A nanobody against a halobacterial winged helix-turn-helix protein

The target was a winged helix-turn-helix DNA-binding protein from Halobacteria, or possibly one domain of it.

Target sequence: MRHSGTWMTVWDDRILEYIREKEGAAVGEISDSEGVRVSQPTVSRRCQKLAEHGLLTPLGNGVYVITDEGIAYLDEEYDAEAGAYMNAGEQNGPTASGQEKTNG

Starting nanobody: EVQLVESGGGLVQPGGSLTLSCAASGFTFSAAIMAWYRQAPGKKRELVAYIRRSGSPDYMKSVKGRFTISRDNAKNSVYLQMNSLRAEDTAVYYCAAADLLTSILYWGQGTLVTVSS

This is the structural model for those sequences.
């Protein structure tokens, strides 16, 4: 199951999925898709929110591209509430905190 | 460290053609979506075309069919072929890179295209 944030809505996943598939899309294109059936102003607001949280990068003119974090969120590898990758249990743990591991 | 250097701008007559080039460095070019923007005098900067990592392009409606964006990952370069130029295409054209690994959007310095009789 994806690790959504309390700030997210159900349409955010559909938007991210569409943009991942297309590797970039305009809000008008997104709002016309079969999987995202909300108004263009609503899509625009969600894309801005997703970009604010680092899951999209805006290109201007209502065009957005998905980030590594956005892909990781969709792949259940990123916690959107915490703003951190799910495998943080090894986030440079006691021995791997930015230095070479001897058994490595 | 990131550099986007546009070239190829100039003066051209209506109906003419011009090729813009952008040489990129300082980031993983193959991980970026590349784009061309333009800004006409007194107007807001607008996206003209972008090209995905796969090479799949998209265009604003006013240039579709006249402009072609392409990329060469081996040369870290992106191009904009502009055909059937019109006076309204007069603008400063900017190369941009959306680096999908870092989520950063980088900009070039711009190259001027003037379409005039």
């Amino acid at each position: 199951m994806r690790h959504s944030g309390t700030w997210m809505t159900v349409w955010d996943d559909r938007i991210l999925e569409y943009i991942r598939e297309k590797e970039g899309a305009a809000v008008g294109e997104i709002s016309d898709s079969e999987g995202v059936r909300v108004s263009q102003p609503t899509v625009s607001r969600r894309c801005q929110k997703l970009a604010e949280h680092g899951l999209l990068t805006p290109l201007g003119n209502g065009v957005y591209v998905i980030t590594d974090e956005g892909i990781a969120y969709l792949d259940e590898e990123y916690d959107a509430e915490a703003g951190a990758y799910m495998n943080a249990g090894e986030q440079n743990g006691p021995t791997a905190s930015g230095q070479e591991k001897t058994n490595g | 460290e990131v550099q986007l250097v546009e070239s190829g701008g100039g003066l051209v007559q209506p109906g003419g053609s011009l090729t813009l080039s952008c040489a990129a460095s300082g980031f993983t070019f193959s991980a970026a979506i590349m784009a061309w923007y333009r800004q006409a005098p007194g107007k807001k900067r607008e996206l003209v075309a972008y090209i995905r990592r796969s090479g799949s392009p998209d265009y604003m409606k006013s240039v579709k069919g006249r402009f072609t964006i392409s990329r060469d990952n081996a040369k870290n370069s992106v191009y904009l072929q502009m055909n059937s130029l019109r006076a309204e295409d007069t603008a400063v054209y900017y190369c941009a890179a959306a680096d999908l690994l870092t989520s950063i959007l980088y900009w070039g310095q711009g190259t001027l295209v003037t379409v005039s009789s």

The starting design sat against the target's strands and neighbouring loops. Its I33 and L100 rested on target V65, its L47 and Y50 on target V63, and its S103 on target T67. Framework Y37 lay against target L59 and hydrogen-bonded to its backbone, while binder L100 and target D68 shared a backbone hydrogen bond. In CDR2, R52 lay along target E23 and hydrogen-bonded to the backbone of target K22 and G24, R53 formed a salt bridge with E23, and D58 sat near the like charge of target E29.

All structures and binding outcomes here were predicted by computer, and none was measured. Mutations always refer to the binder, and numbering runs sequentially along each chain, without an antibody scheme. Each candidate was made from and compared with the incumbent, the best design so far.

1. Y50→K/R52→K/L100→W sent computed binding sharply down. The candidate replaced the ring on target V63, the arginine that bonded to the target backbone and the leucine on target V65. It could not be placed reliably, and the loss could not be assigned to any one mutation.

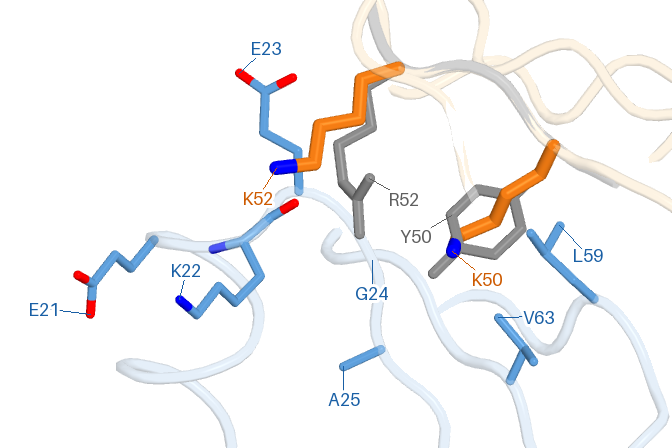
Y50→K/R52→K laid onto the earlier pose near target K22, E23, G24 and V63, with old side chains gray, new ones orange and target residues blue. These views use one predicted model apiece and draw its polar contacts as dashes; the discussion ignores those that don't recur across predictions.

2. L101→K improved predicted binding, and the candidate became the incumbent. Both side chains only grazed target D68, so direct contact did not explain the gain. A positive charge near that acidic residue may have been favorable.

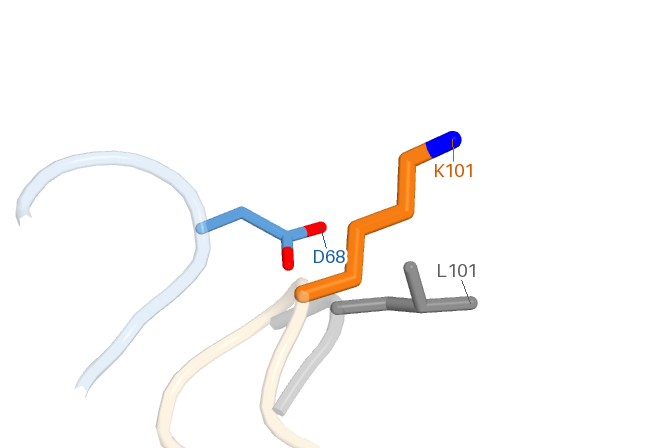
L101→K beside target D68.

3. Y50→V was predicted to diminish binding greatly. In the incumbent, the tyrosine lay across target G24, L59 and V63 and hydrogen-bonded to the G24 backbone. Valine gave no dependable pose, perhaps because it was too short to cover this patch.

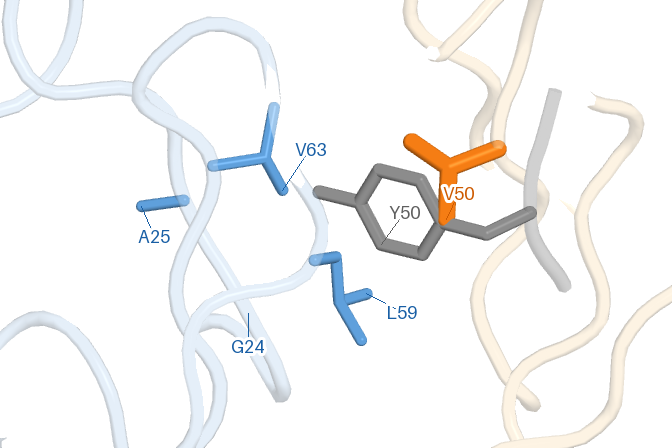
Y50→V with target G24, A25, L59 and V63.

4. I104→V left predicted binding essentially unchanged, and the incumbent stayed. Neither residue made a lasting contact with the target, which probably made the lost methyl group unimportant.

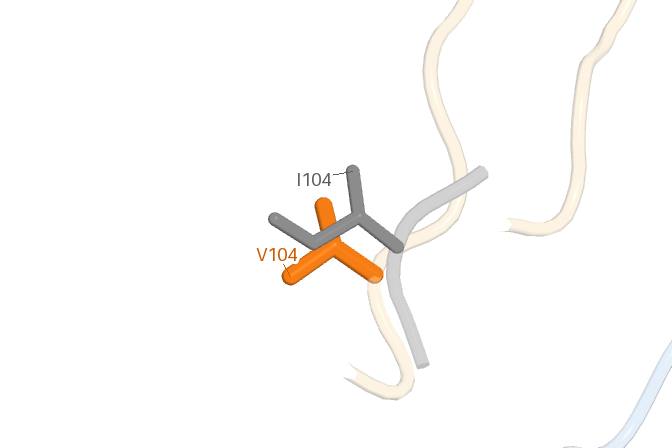
I104→V, with no target residue near enough to draw.

5. K101→I was expected to hurt binding and was not kept. Isoleucine brushed target D68 just as lysine had. Its disadvantage, like that of the original leucine, suggested that charge or polarity mattered at this edge of the interface.

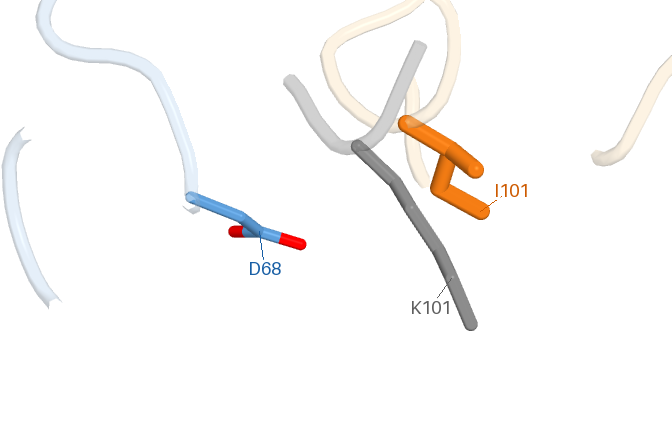
K101→I beside target D68.

6. With A98→Y, computed binding went up, giving a new incumbent. Alanine had scarcely reached target L59, whereas tyrosine lay against target T57 and V65 and hydrogen-bonded to the backbone of target I66. The pose shifted: binder I33 met target E23, binder L105 met target L59, and binder S103 bonded to the backbone of target D68. In exchange, binder Y50 left L59, and binder R52 and L100 lost their bonds to the E23 and D68 backbones, respectively. The gain may have come from the new side chain, the resettled interface or both.

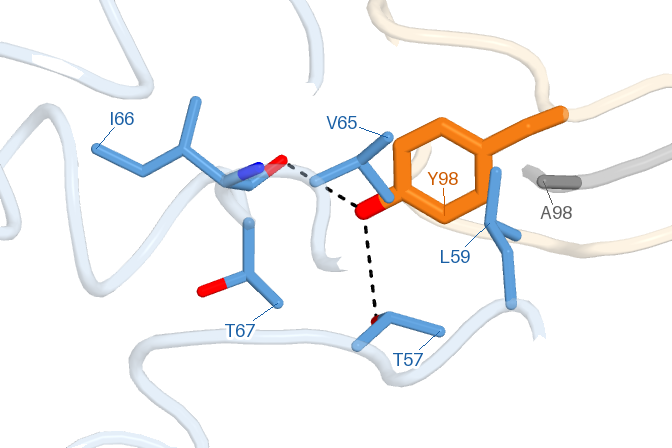
A98→Y among target T57, L59, V65 and I66.

7. R53→H strongly reduced predicted binding. Histidine touched target E23 and hydrogen-bonded to it, but the salt bridge was gone, as was the contact of binder I33 with E23. A shorter, mostly neutral side chain was probably a poor substitute opposite this carboxylate.

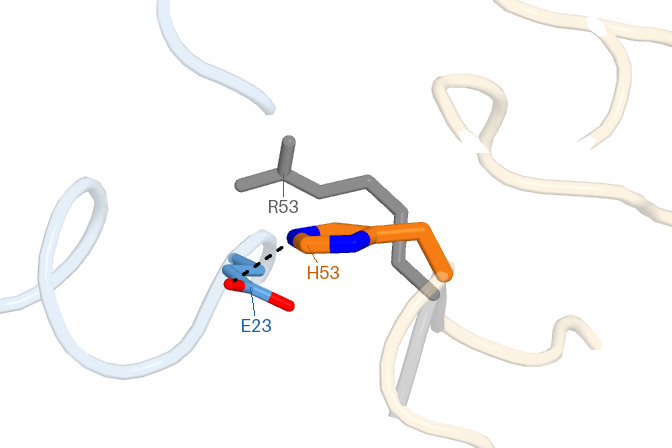
R53→H beside target E23.

8. Y50→T/Y98→R/L100→Y was expected to hurt binding severely. It removed the rings lying on target V63 and on target T57 and V65, and enlarged a residue that had only skimmed the surface. No reliable pose emerged, and the separate effects remained unknown.

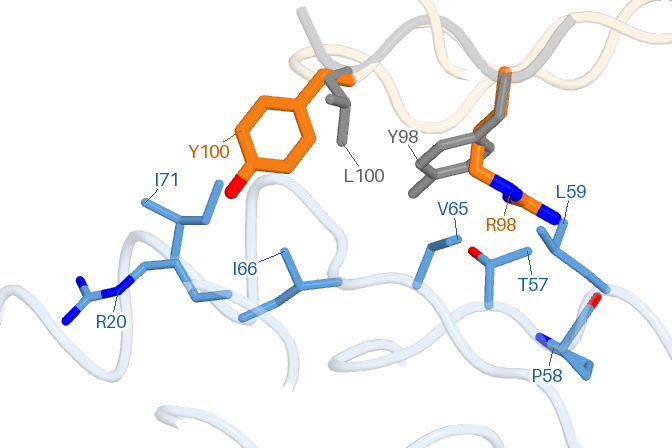
Y98→R/L100→Y laid onto the earlier pose near target T57, L59, V65 and I66.

9. For Y50→L/R52→P/D58→E, computed binding went far down. Leucine made only glancing contact with target L59 and V63. Proline still touched target E23 but, lacking a hydrogen-bond donor, could not replace arginine's bonds to the target backbone at K22 and G24. Glutamate kept a negative charge near target E29. Binder R53 and L100 gained contacts with E23, while binder Y98 lost its packing against target T57 and binder L105 left L59. No single cause was isolated.

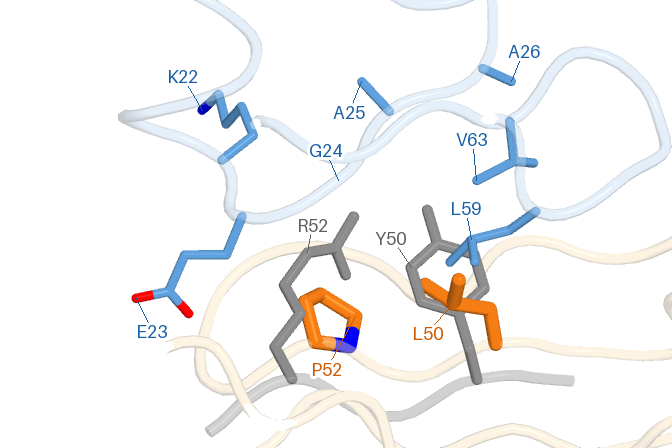
Y50→L/R52→P with target K22, E23, G24, L59 and V63.

10. After Y98→S, predicted binding was about the same, so tyrosine stayed. Serine gave up the ring's packing and the bond to target I66, but hydrogen-bonded to target T57 in a different pose. A large ring was apparently not essential, and the hydroxyl common to both residues may have been useful.

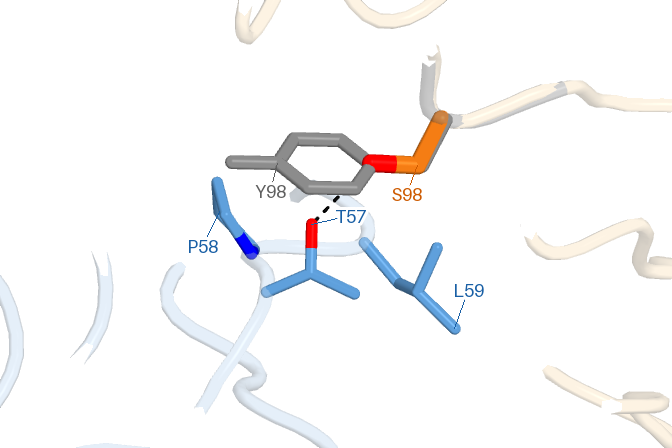
Y98→S near target T57, P58 and L59, with the old binder laid onto the new pose.

11. R52→Y greatly reduced predicted binding. Arginine had run along target E23 and bonded to the backbone on either side, whereas the tyrosine candidate had no trustworthy placement. A rigid ring probably could not match arginine's flexible reach and multiple donors.

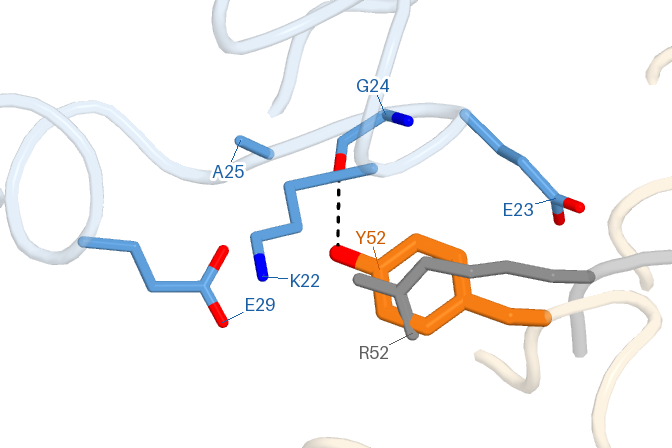
R52→Y with target K22, E23, G24 and E29.

12. K101→Y was predicted to diminish binding markedly. The light touch on target D68 disappeared and the pose shifted. Loss of the charge may again have contributed, though so faint a contact did not explain the size of the drop.

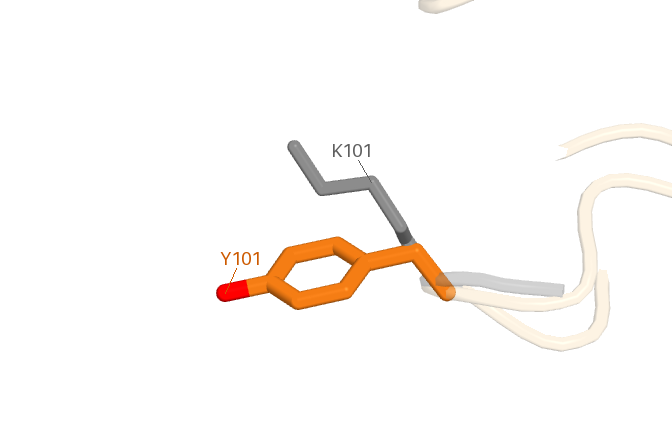
K101→Y, with the old binder laid onto the new pose and no target residue near enough to draw.

13. T102→H brought computed binding down. Threonine and histidine both lay at the fringe of target D68, and the contacts offered no explanation.

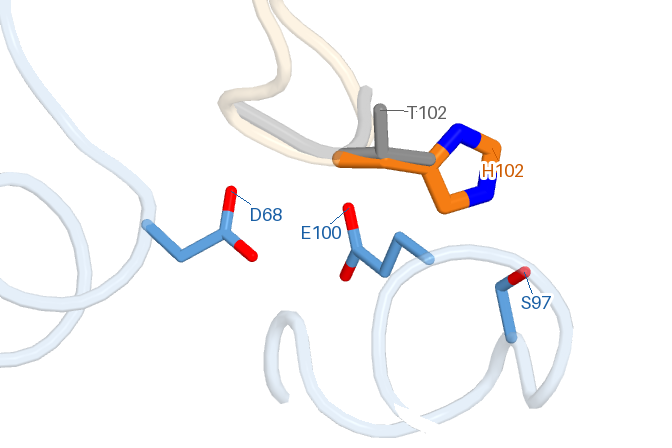
T102→H near target D68, S97 and E100, with the old binder laid onto the new pose.

14. Y50→Q was expected to hurt binding badly. Tyrosine had rested on target V63, while glutamine merely brushed it and target L59. New contacts, including a salt bridge from binder R52 to target E29, did not compensate. As with valine, the result suggested that this patch preferred a broad, flat ring.

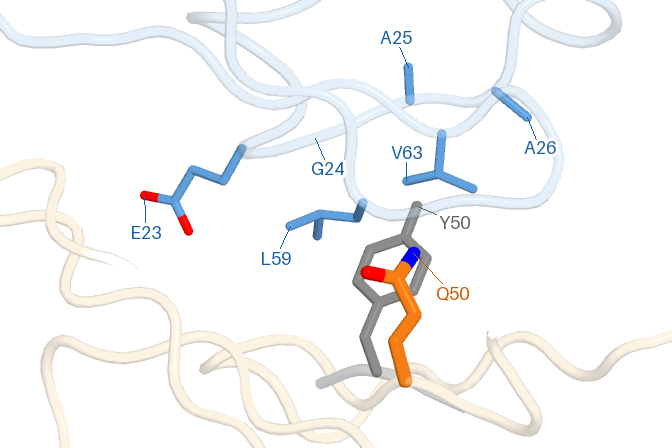
Y50→Q with target E23, G24, L59 and V63.

15. With D99→N/K101→V/S103→N, predicted binding was much reduced. Binder residue 99 had no stable contact in either form, and valine removed the positive charge near target D68. Binder N103 stayed against target T67 but lacked serine's bond to the D68 backbone. Binder Y98 also lost its bond to target I66, and binder I33 and L105 left target E23 and L59, respectively. Any of the mutations could have contributed.

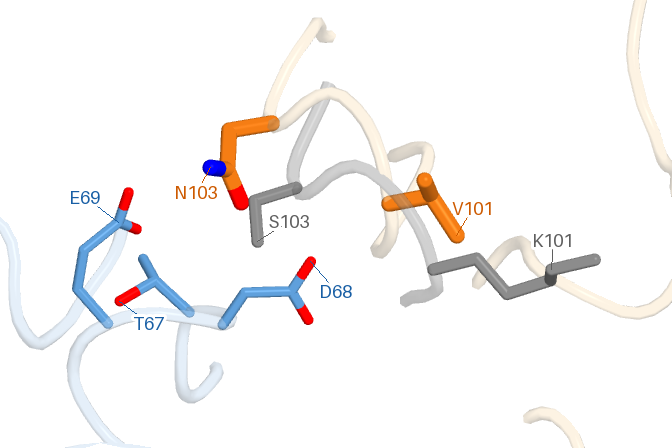
K101→V/S103→N beside target T67, D68 and E69.

16. A31→S/M34→L/Y50→F was predicted to boost binding and was carried forward. Neither CDR1 position made sustained contact before or after. Phenylalanine kept the ring on target V63 and also lay against target G24. That fit was a plausible source of the gain, although none of these mutations was tried alone.

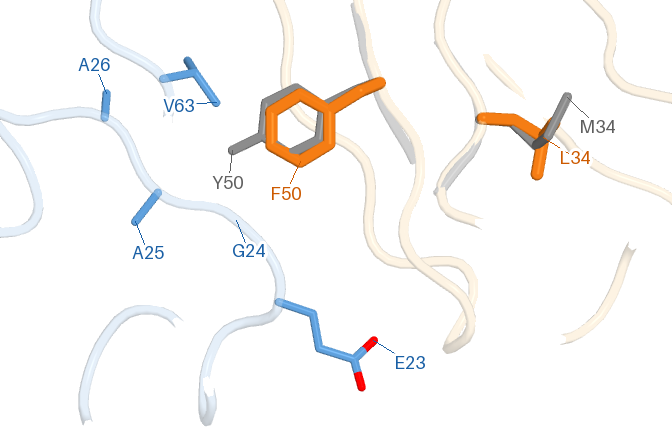
M34→L/Y50→F with target E23, G24, A25 and V63.

Candidate 16 was the best overall. It carried A31→S/M34→L/Y50→F/A98→Y/L101→K, its interface was modelled with confidence, and its predicted binding was greatly improved over the start.

Final nanobody: EVQLVESGGGLVQPGGSLTLSCAASGFTFSSAILAWYRQAPGKKRELVAFIRRSGSPDYMKSVKGRFTISRDNAKNSVYLQMNSLRAEDTAVYYCAAYDLKTSILYWGQGTLVTVSS

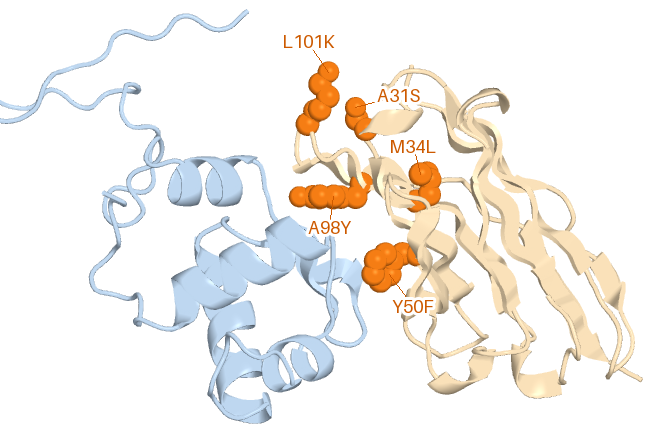
The final complex, with the target pale blue, the binder pale orange and side chains that differ from the start as orange spheres.

The predictions favored a binder that covered the target's exposed strand residues with hydrophobic side chains: I33 on target V65, Y37 and L105 on target L59, and L47 and an aromatic residue 50 on target V63. At the target's K22 to G24 stretch they favored arginines, with R52 bonding to the backbone and R53 pairing with target E23. In CDR3 they favored tyrosine or serine at 98 beside target T57, and lysine at 101 near target D68, to which the small, polar S103 hydrogen-bonded. The changes to avoid, by the same predictions, were removing the ring at binder position 50, replacing either arginine, putting a hydrophobic or aromatic residue at 101, and introducing histidine at 102.